# Residue replacements in a minibinder against a Knr4/Smi1-like protein

The target is a Knr4/Smi1-like domain-containing protein from Myxococcota, or possibly one domain of it.

Target sequence: MTIEWEETWEPLSPEEIRSLEQSLGVALPDMYSEFLETVHGYIPVQCCLTVPRGAGLETTAEFLCGRGDGPDSIIWAQRRAYEGSLAGTIPMAVDAGGNYFVIEPKSGRILFFFHDQVGSPFIPVANSFHDFLSMLHEDDEDLPPVPGLLAT

Starting binder sequence: KRYRFNRNGDQDLFLYRFRENGQYYYSIRYDDDFFPFYVEDGRYYPKDSDIDRDEFRRVIRLLQ

Structure prediction before any mutation:
């Protein structure tokens, strides 16, 4: 399945990739750095996925910007989000609740950081960035988006 | 699911629906912050304990 993008960020140059790696203190997995240099997706059309937590968390993914240190950036998430709780990871996406998907640098696997969970907030989601993208799908539920709002 | 909602000109609001442990929740993204909430008897309540209640009320008014 090919991911379609409603919005993208400007692709990173090789210099910008090196700068990002230097800022994060870790190397990016090859497939993720290629993503940033080519697609650099922001908002996928296939934006939905299920995180394997409890009975399942059916949520969304929007991808972070590899350029700069603004609130929508990888660097900001790693350094600032949730009082630095994502330090040592490579944040790559945010979900509908403000939780983060991160790459674990040594393994390349994808973890989900559930910011409101006491104890162990990181949950394994996928074995690689490629496998993570394969989880994305379009919303297939028939329910209305927000009760009362669509009526207006 | 993500919904684009335009209010009073050039600022877009983004509304989300997600489901956790069988329960539907919603969220507003405003100025890169997320305000997750649930609906009970037509009223909106914050989902997260760390959300500023006054800021939540202001953001929710943007839907109204």
């Amino acid at each position: 399945m090919t991911i379609e993008w409603e919005e993208t960020w400007e692709p990173l140059s090789p210099e910008e990739i090196r700068s990002l790696e230097q800022s994060l203190g870790v190397a990016l997995p090859d497939m993720y750095s290629e993503f940033l240099e080519t697609v650099h997706g922001y908002i996928p059309v296939q934006c939905c996925l299920t995180v394997p937590r409890g009975a399942g968390l059916e949520t969304t993914a929007e991808f972070l910007c590899g350029r700069g240190d603004g609130p929508d950036s990888i660097i900001w998430a790693q350094r600032r989000a949730y009082e630095g709780s994502l330090a040592g990871t490579i944040p790559m996406a945010v979900d509908a609740g403000g939780n983060y998907f991160v790459i674990e640098p040594k393994s390349g696997r994808i973890l989900f950081f559930f910011h409101d969970q006491v104890g162990s907030p990181f949950i394994p989601v996928a074995n690689s960035f490629h496998d993570f993208l394969s989880m994305l799908h379009e919303d297939d539920e028939d329910l209305p988006p927000v009760p009362g709002l669509l009526a207006t | 699911k993500r919904y684009r909602f335009n209010r009073n000109g050039d600022q877009d609001l983004f509304l989300y629906r997600f489901r956790e442990n069988g329960q539907y929740y919603y969220s507003i993204r405003y100025d890169d912050d997320f305000f997750p909430f649930y609906v009970e008897d037509g009223r909106y309540y914050p989902k997260d304990s760390d959300i500023d209640r006054d800021e939540f009320r202001r953001v929710i008014r943007l839907l109204q």

All structures and binding outcomes described here are computed rather than measured.

## Design 1: R4G

R4G likely disfavors complex formation by a wide margin. In the starting design, binder Arg4 lies in a loop and forms a salt bridge with target Glu7. The variant cannot be placed reliably on the target. Glycine removes the positive charge and makes the backbone more flexible, and either effect could be responsible. The starting design remains the running best.

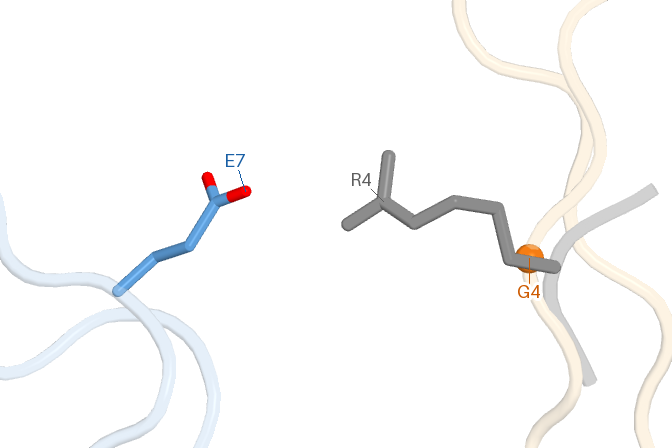
R4G beside target Glu7, with the old side chain in gray, the new residue in orange and the target in blue. Here and below, any dashes link polar atoms that lie close in one sampled model; the text goes by what most predictions agree on, which may be fewer bonds.

## Design 2: E20Q+Y24R+K47R

Predicted binding strength for the E20Q+Y24R+K47R variant is far lower than for the running best. Binder Glu20, on the first strand, originally pairs with target Arg53 and rests against target Leu57. Binder Tyr24, on the second strand, touches target Leu143, while binder Lys47 sits in a loop without a consistent partner.

Glutamine gives up the charge pair, and arginine puts a charge where a ring met a hydrophobic side chain. Both are plausible costs, but the variant has no dependable binding geometry and the replacements cannot be judged separately. None is kept.

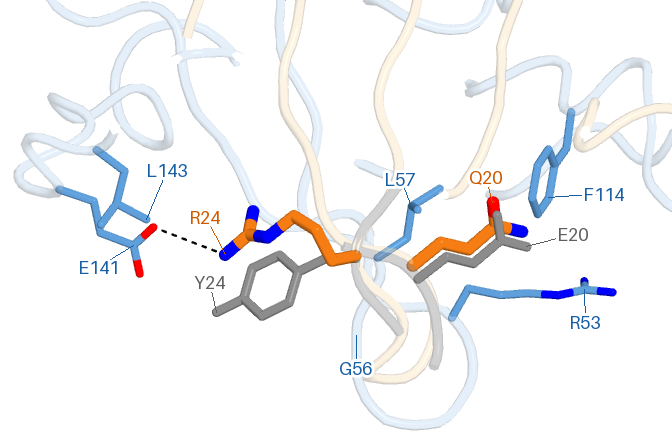
E20Q and Y24R with target Arg53, Leu57, Phe114, Glu141 and Leu143.

## Design 3: R17F+D32Y

Under R17F+D32Y, the interface is expected to become much weaker. Binder Arg17, on the first strand, forms a salt bridge with target Asp139 and hydrogen bonds to the backbone of target Leu143 and Pro144. A phenylalanine side chain can supply neither kind of bond. Tyrosine meanwhile adds bulk where the binder's loop residue Asp32 meets target Pro71. The modelled complex is too uncertain to show which matters more, and both replacements are dropped.

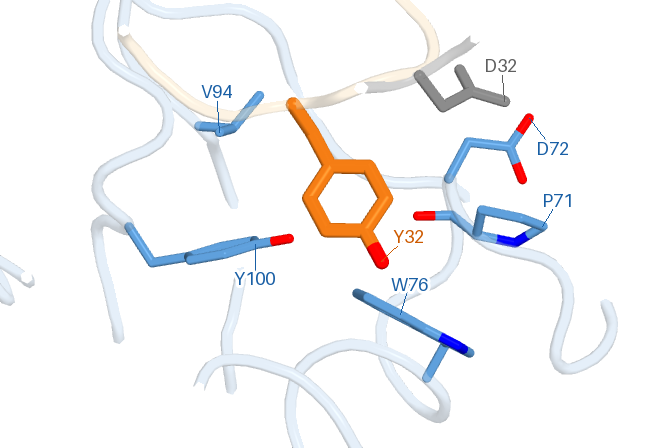
D32Y, overlaid on the earlier design's pose, with target Pro71, Asp72, Trp76, Val94 and Tyr100.

## Design 4: D50E

D50E likely leaves complex formation about unaffected. Neither aspartate nor glutamate at this binder loop position makes lasting contact with the target, so a longer side chain of the same charge probably matters little. Elsewhere, binder Tyr3 gains contact with target Ala151, and binder Phe18 loses contact with target Leu57. The running best keeps Asp50.

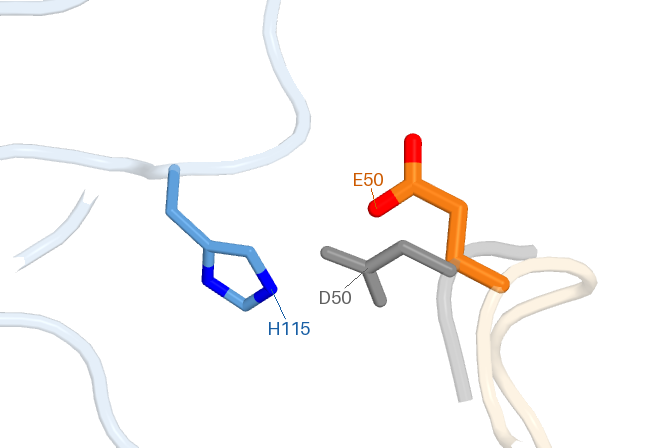
D50E shown with target His115.

## Design 5: R2F+F18L+R29T

Modelled binding strength for R2F+F18L+R29T falls far below that of the running best. Binder Arg2, in the N-terminal loop, forms salt bridges with target Glu6 and Glu62, and binder Arg29, on the second strand, also pairs with Glu62. On the first strand, binder Phe18 lies against target Leu57, Thr59 and Ala96.

No convincing complex emerges for the variant. Removing positive charge from this acidic patch is a reasonable explanation, although the smaller leucine could also fit less well. The set is discarded.

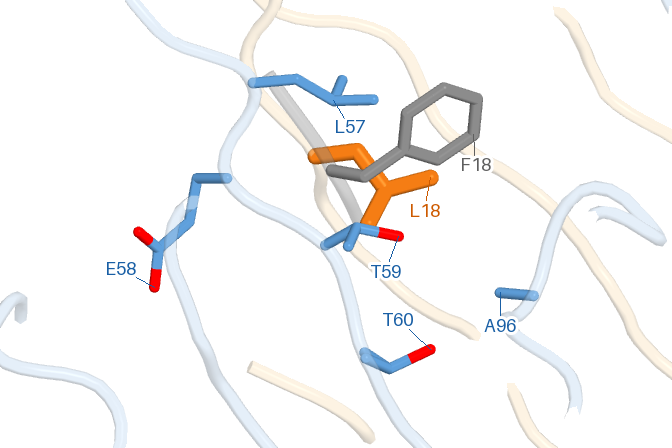
F18L with target Leu57, Glu58, Thr59, Thr60 and Ala96.

## Design 6: L15R

With L15R, the interface is predicted to become much weaker. Binder Leu15, on the first strand, nestles against target Val146 and Leu149, near the target's C-terminus. These hydrophobic side chains offer nothing to balance a charge, which may be why the arginine variant finds no well-defined position on the target. The binder keeps Leu15.

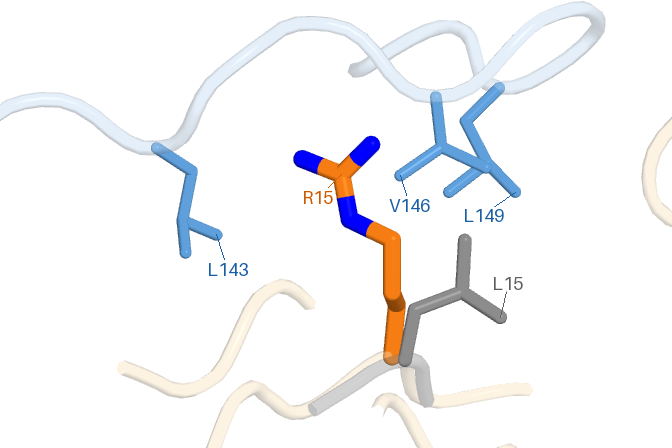
L15R with target Leu143, Val146 and Leu149.

## Design 7: K1R+Y24W

K1R+Y24W likely favors complex formation. At the binder's N-terminus, Lys1 rests on target Asp139, whereas Arg1 only grazes target Cys47, Cys48, Thr60, Asp139 and Leu143. Binder Trp24 exchanges the tyrosine's packing against target Leu143 for a faint contact with target Glu141.

Such light contacts do not explain the gain. Neighboring binder Arg2 switches a salt bridge from target Glu6 to Glu7, which may contribute, but neither replacement can take the credit alone. Both are carried forward in the new running best.

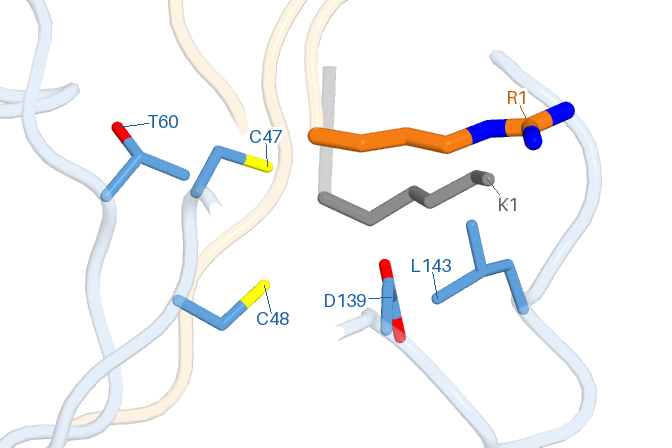
K1R with target Cys47, Cys48, Thr60, Asp139 and Leu143.

## Design 8: R1K+L15M+N21L

Computed binding strength for the R1K+L15M+N21L variant is much lower than for the running best. R1K reverses part of the preceding change, and L15M alters the binder side chain touching target Val146. Binder Asn21, in the loop after the first strand, hydrogen bonds to the backbone of target Ala55 and pairs its own backbone with target Gly56.

Leucine cannot form the side-chain hydrogen bond and may suit the loop less well. The variant's placement is uncertain, however, and any of the replacements could contribute. All are set aside.

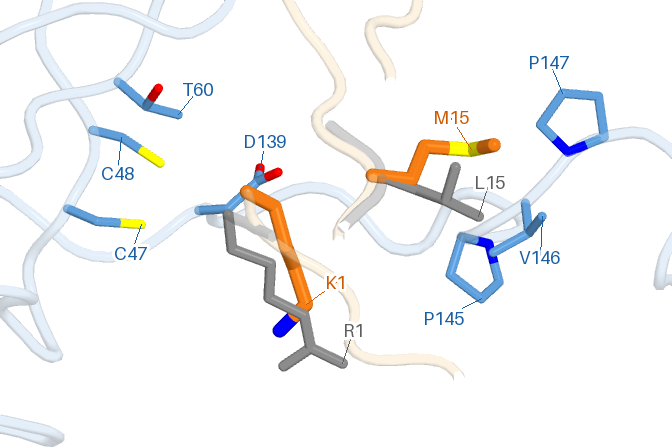
R1K and L15M with target Cys47, Cys48, Thr60, Asp139, Pro145, Val146 and Pro147.

## Design 9: Y16L

Under Y16L, the interface is expected to weaken. Binder Tyr16, on the first strand, lies against target Glu62 and Ala96 and hydrogen bonds to the glutamate. Leucine retains only the Ala96 contact, suggesting that this site rewards a ring with a polar tip.

Binder Arg2 also loses target Glu7, and binder Phe18 loses target Leu57. New contacts from binder Arg29 to target Tyr42 and from binder Leu63 to target Leu149 apparently do not compensate. Tyr16 stays.

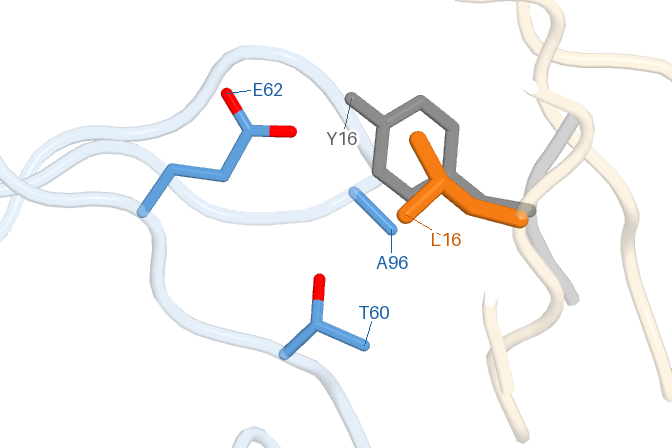
Y16L with target Thr60, Glu62 and Ala96.

## Design 10: D32M

D32M likely disfavors complex formation. Methionine in this binder loop touches target Pro71, just as aspartate does, so the added hydrophobic surface finds no new partner. Farther away, binder Tyr26 loses contact with target Pro147. The local contacts leave the decline unexplained, and Asp32 is retained.

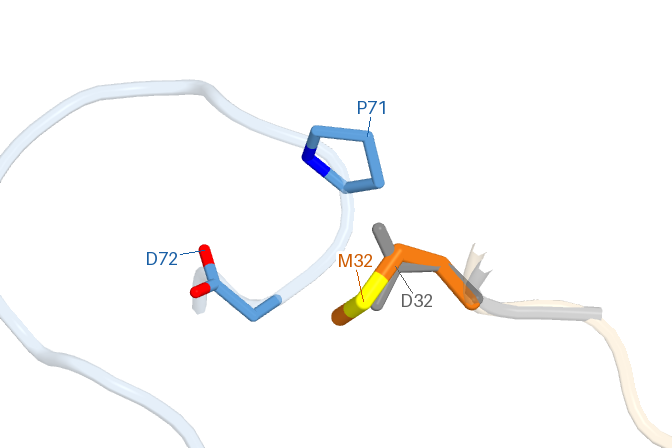
D32M with target Pro71 and Asp72.

## Design 11: Y44E

Predicted binding strength for Y44E is far below that of the running best. Binder Tyr44, on the fourth strand, lies against target Pro147 and hydrogen bonds to the backbone of target Gly148. Aromatic rings pack well against proline, whereas glutamate offers less nonpolar surface and is costly to shield from water. This may explain why the variant yields no trustworthy complex. Tyr44 stays.

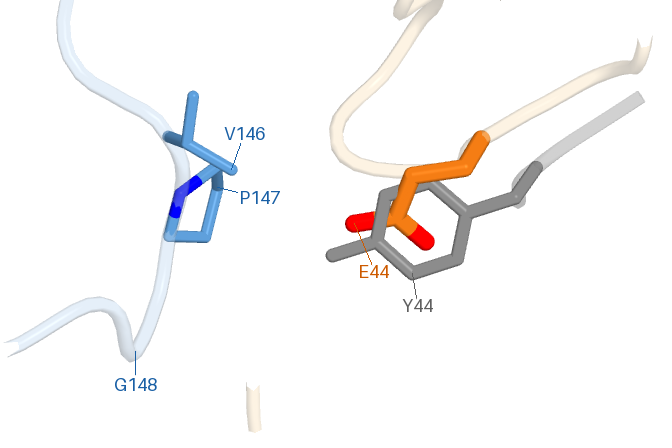
Y44E with target Val146, Pro147 and Gly148.

## Design 12: Y26D

With Y26D, the modelled interface becomes weaker. Binder Tyr26, on the second strand, also rests on target Pro147. Aspartate instead meets target Val146 and Leu149, probably poor neighbors for a carboxylate.

Binder Arg17 gains contacts with target Pro144 and Val146, while binder Arg2 settles against target Glu62 and loses its salt bridge to target Glu7. The cost may therefore extend beyond the replaced residue. The running best is unchanged.

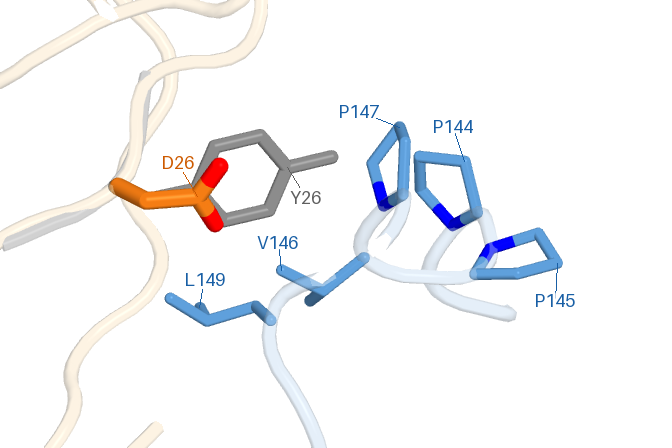
Y26D with target Pro144, Pro145, Val146, Pro147 and Leu149.

## Design 13: Y16Q+F34L

Y16Q+F34L likely disfavors complex formation strongly. Binder Phe34, on the third strand, covers target Val94, Ala96, Gly97 and Gly98. Such small residues leave backbone exposed, a surface that a flat ring may cover better than branched leucine can. Glutamine also removes the ring of binder Tyr16 from target Glu62 and Ala96, as Y16L does. The variant has no reliable bound arrangement, and the share due to F34L is unknown. Neither replacement is kept.

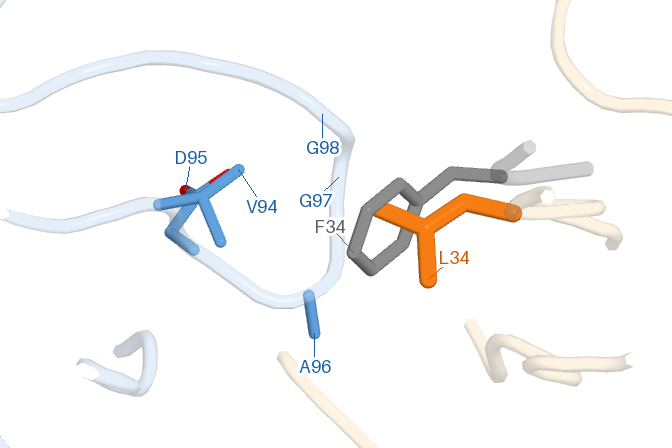
F34L with target Val94, Asp95, Ala96, Gly97 and Gly98.

## Design 14: E20L

Predicted binding strength for the E20L variant is higher than for the running best. Binder Leu20 gives up the glutamate's salt bridge with target Arg53, keeps contact with target Leu57 and reaches target Phe114. Covering these hydrophobic side chains seems to be worth more than the charge pair. This reading also fits the design containing E20Q, where the charge is removed without adding a hydrophobic group.

Elsewhere, binder Tyr26 loses target Pro147, and binder Asp48 no longer lies close to target Asp116, possibly easing repulsion. E20L joins K1R+Y24W in the running best.

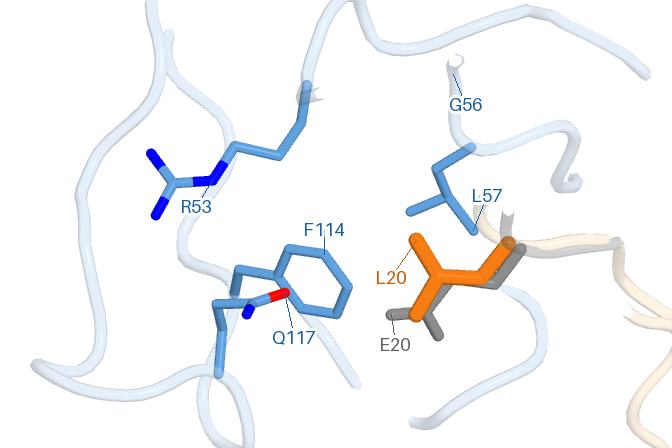
E20L with target Arg53, Gly56, Leu57, Phe114 and Gln117.

## Design 15: R2K

Under R2K, the interface is expected to become far weaker. Binder Arg2 bridges target Glu7 and Glu62 while resting on target Ile43. Lysine keeps the Glu62 and Ile43 contacts but loses Glu7. Arginine's longer reach and broad guanidinium group probably let it engage separate carboxylates in a way that lysine's amine does not.

Among other shifts, binder Arg1 loses a backbone hydrogen bond to target Asp139, and binder Asp48 again approaches the like-charged target Asp116. Arg2 is retained.

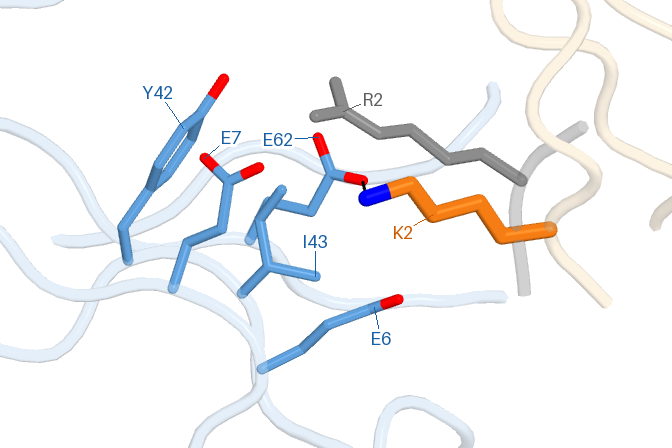
R2K with target Glu6, Glu7, Tyr42, Ile43 and Glu62.

## Design 16: D10V+N21D+D33K

D10V+N21D+D33K likely favors complex formation. Binder Asp21 preserves the asparagine's contacts with target Ala55 and Gly56 and adds a salt bridge to target Arg53, the partner released by E20L. Binder positions 10, in a loop, and 33, on the third strand, have no persistent target contact before or after.

The new salt bridge is the most direct explanation, but N21D is not tested alone, and the other replacements could act through folding or overall charge. Among smaller changes, binder Tyr26 regains target Pro147, binder Asp48 hydrogen bonds to target His115, and binder Phe18 loses target Leu57. All three replacements are carried forward.

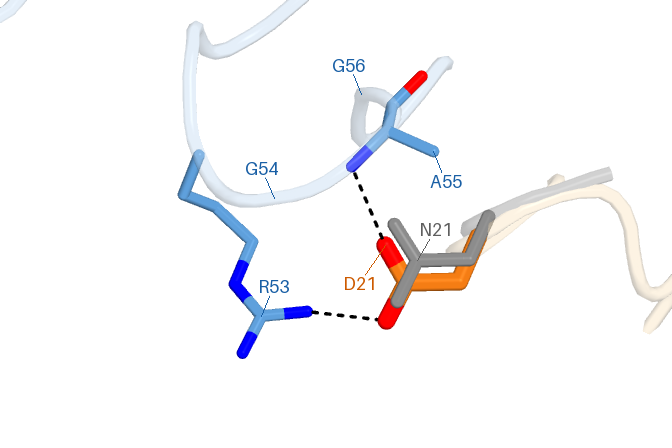
N21D with target Arg53, Gly54, Ala55 and Gly56.

## K1R+D10V+E20L+N21D+Y24W+D33K

Design 16 is the best overall. It is predicted to bind far better than the starting design, and its interface is modelled with confidence.

Final binder sequence: RRYRFNRNGVQDLFLYRFRLDGQWYYSIRYDDKFFPFYVEDGRYYPKDSDIDRDEFRRVIRLLQ

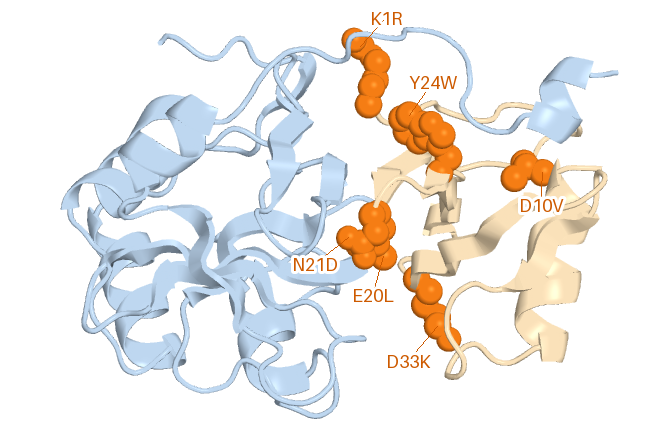
The final complex, with the target in pale blue, the binder in pale orange and the side chains that differ from the start as orange spheres.

## What the predictions favor against this target

Near the target's acidic Glu7 and Glu62, the predictions favor arginine on the binder. Position 2 does poorly even with lysine, position 4 does poorly with glycine, and Arg29 pairs with target Glu62 in the final model. Binder Tyr16 complements them with a ring and a hydrogen bond.

Against the target's Val146 to Leu149 stretch, they favor hydrophobic or aromatic side chains at binder positions 15, 26 and 44, although only Tyr26 of these keeps a clear contact in the final model. Binder Phe18 and Phe34 cover the surface around target Ala96, but their individual importance is less certain because they are replaced only in combinations.

Around target Arg53, Leu57 and Phe114, the favored arrangement is leucine at binder position 20 for packing, with aspartate at position 21 probably supplying the charge while preserving the loop's hydrogen bonds.

The changes to avoid are removing the binder's arginines from the acidic patch, putting charges against the target's hydrophobic C-terminal stretch, trading interface rings for smaller side chains, and enlarging binder Asp32 to methionine.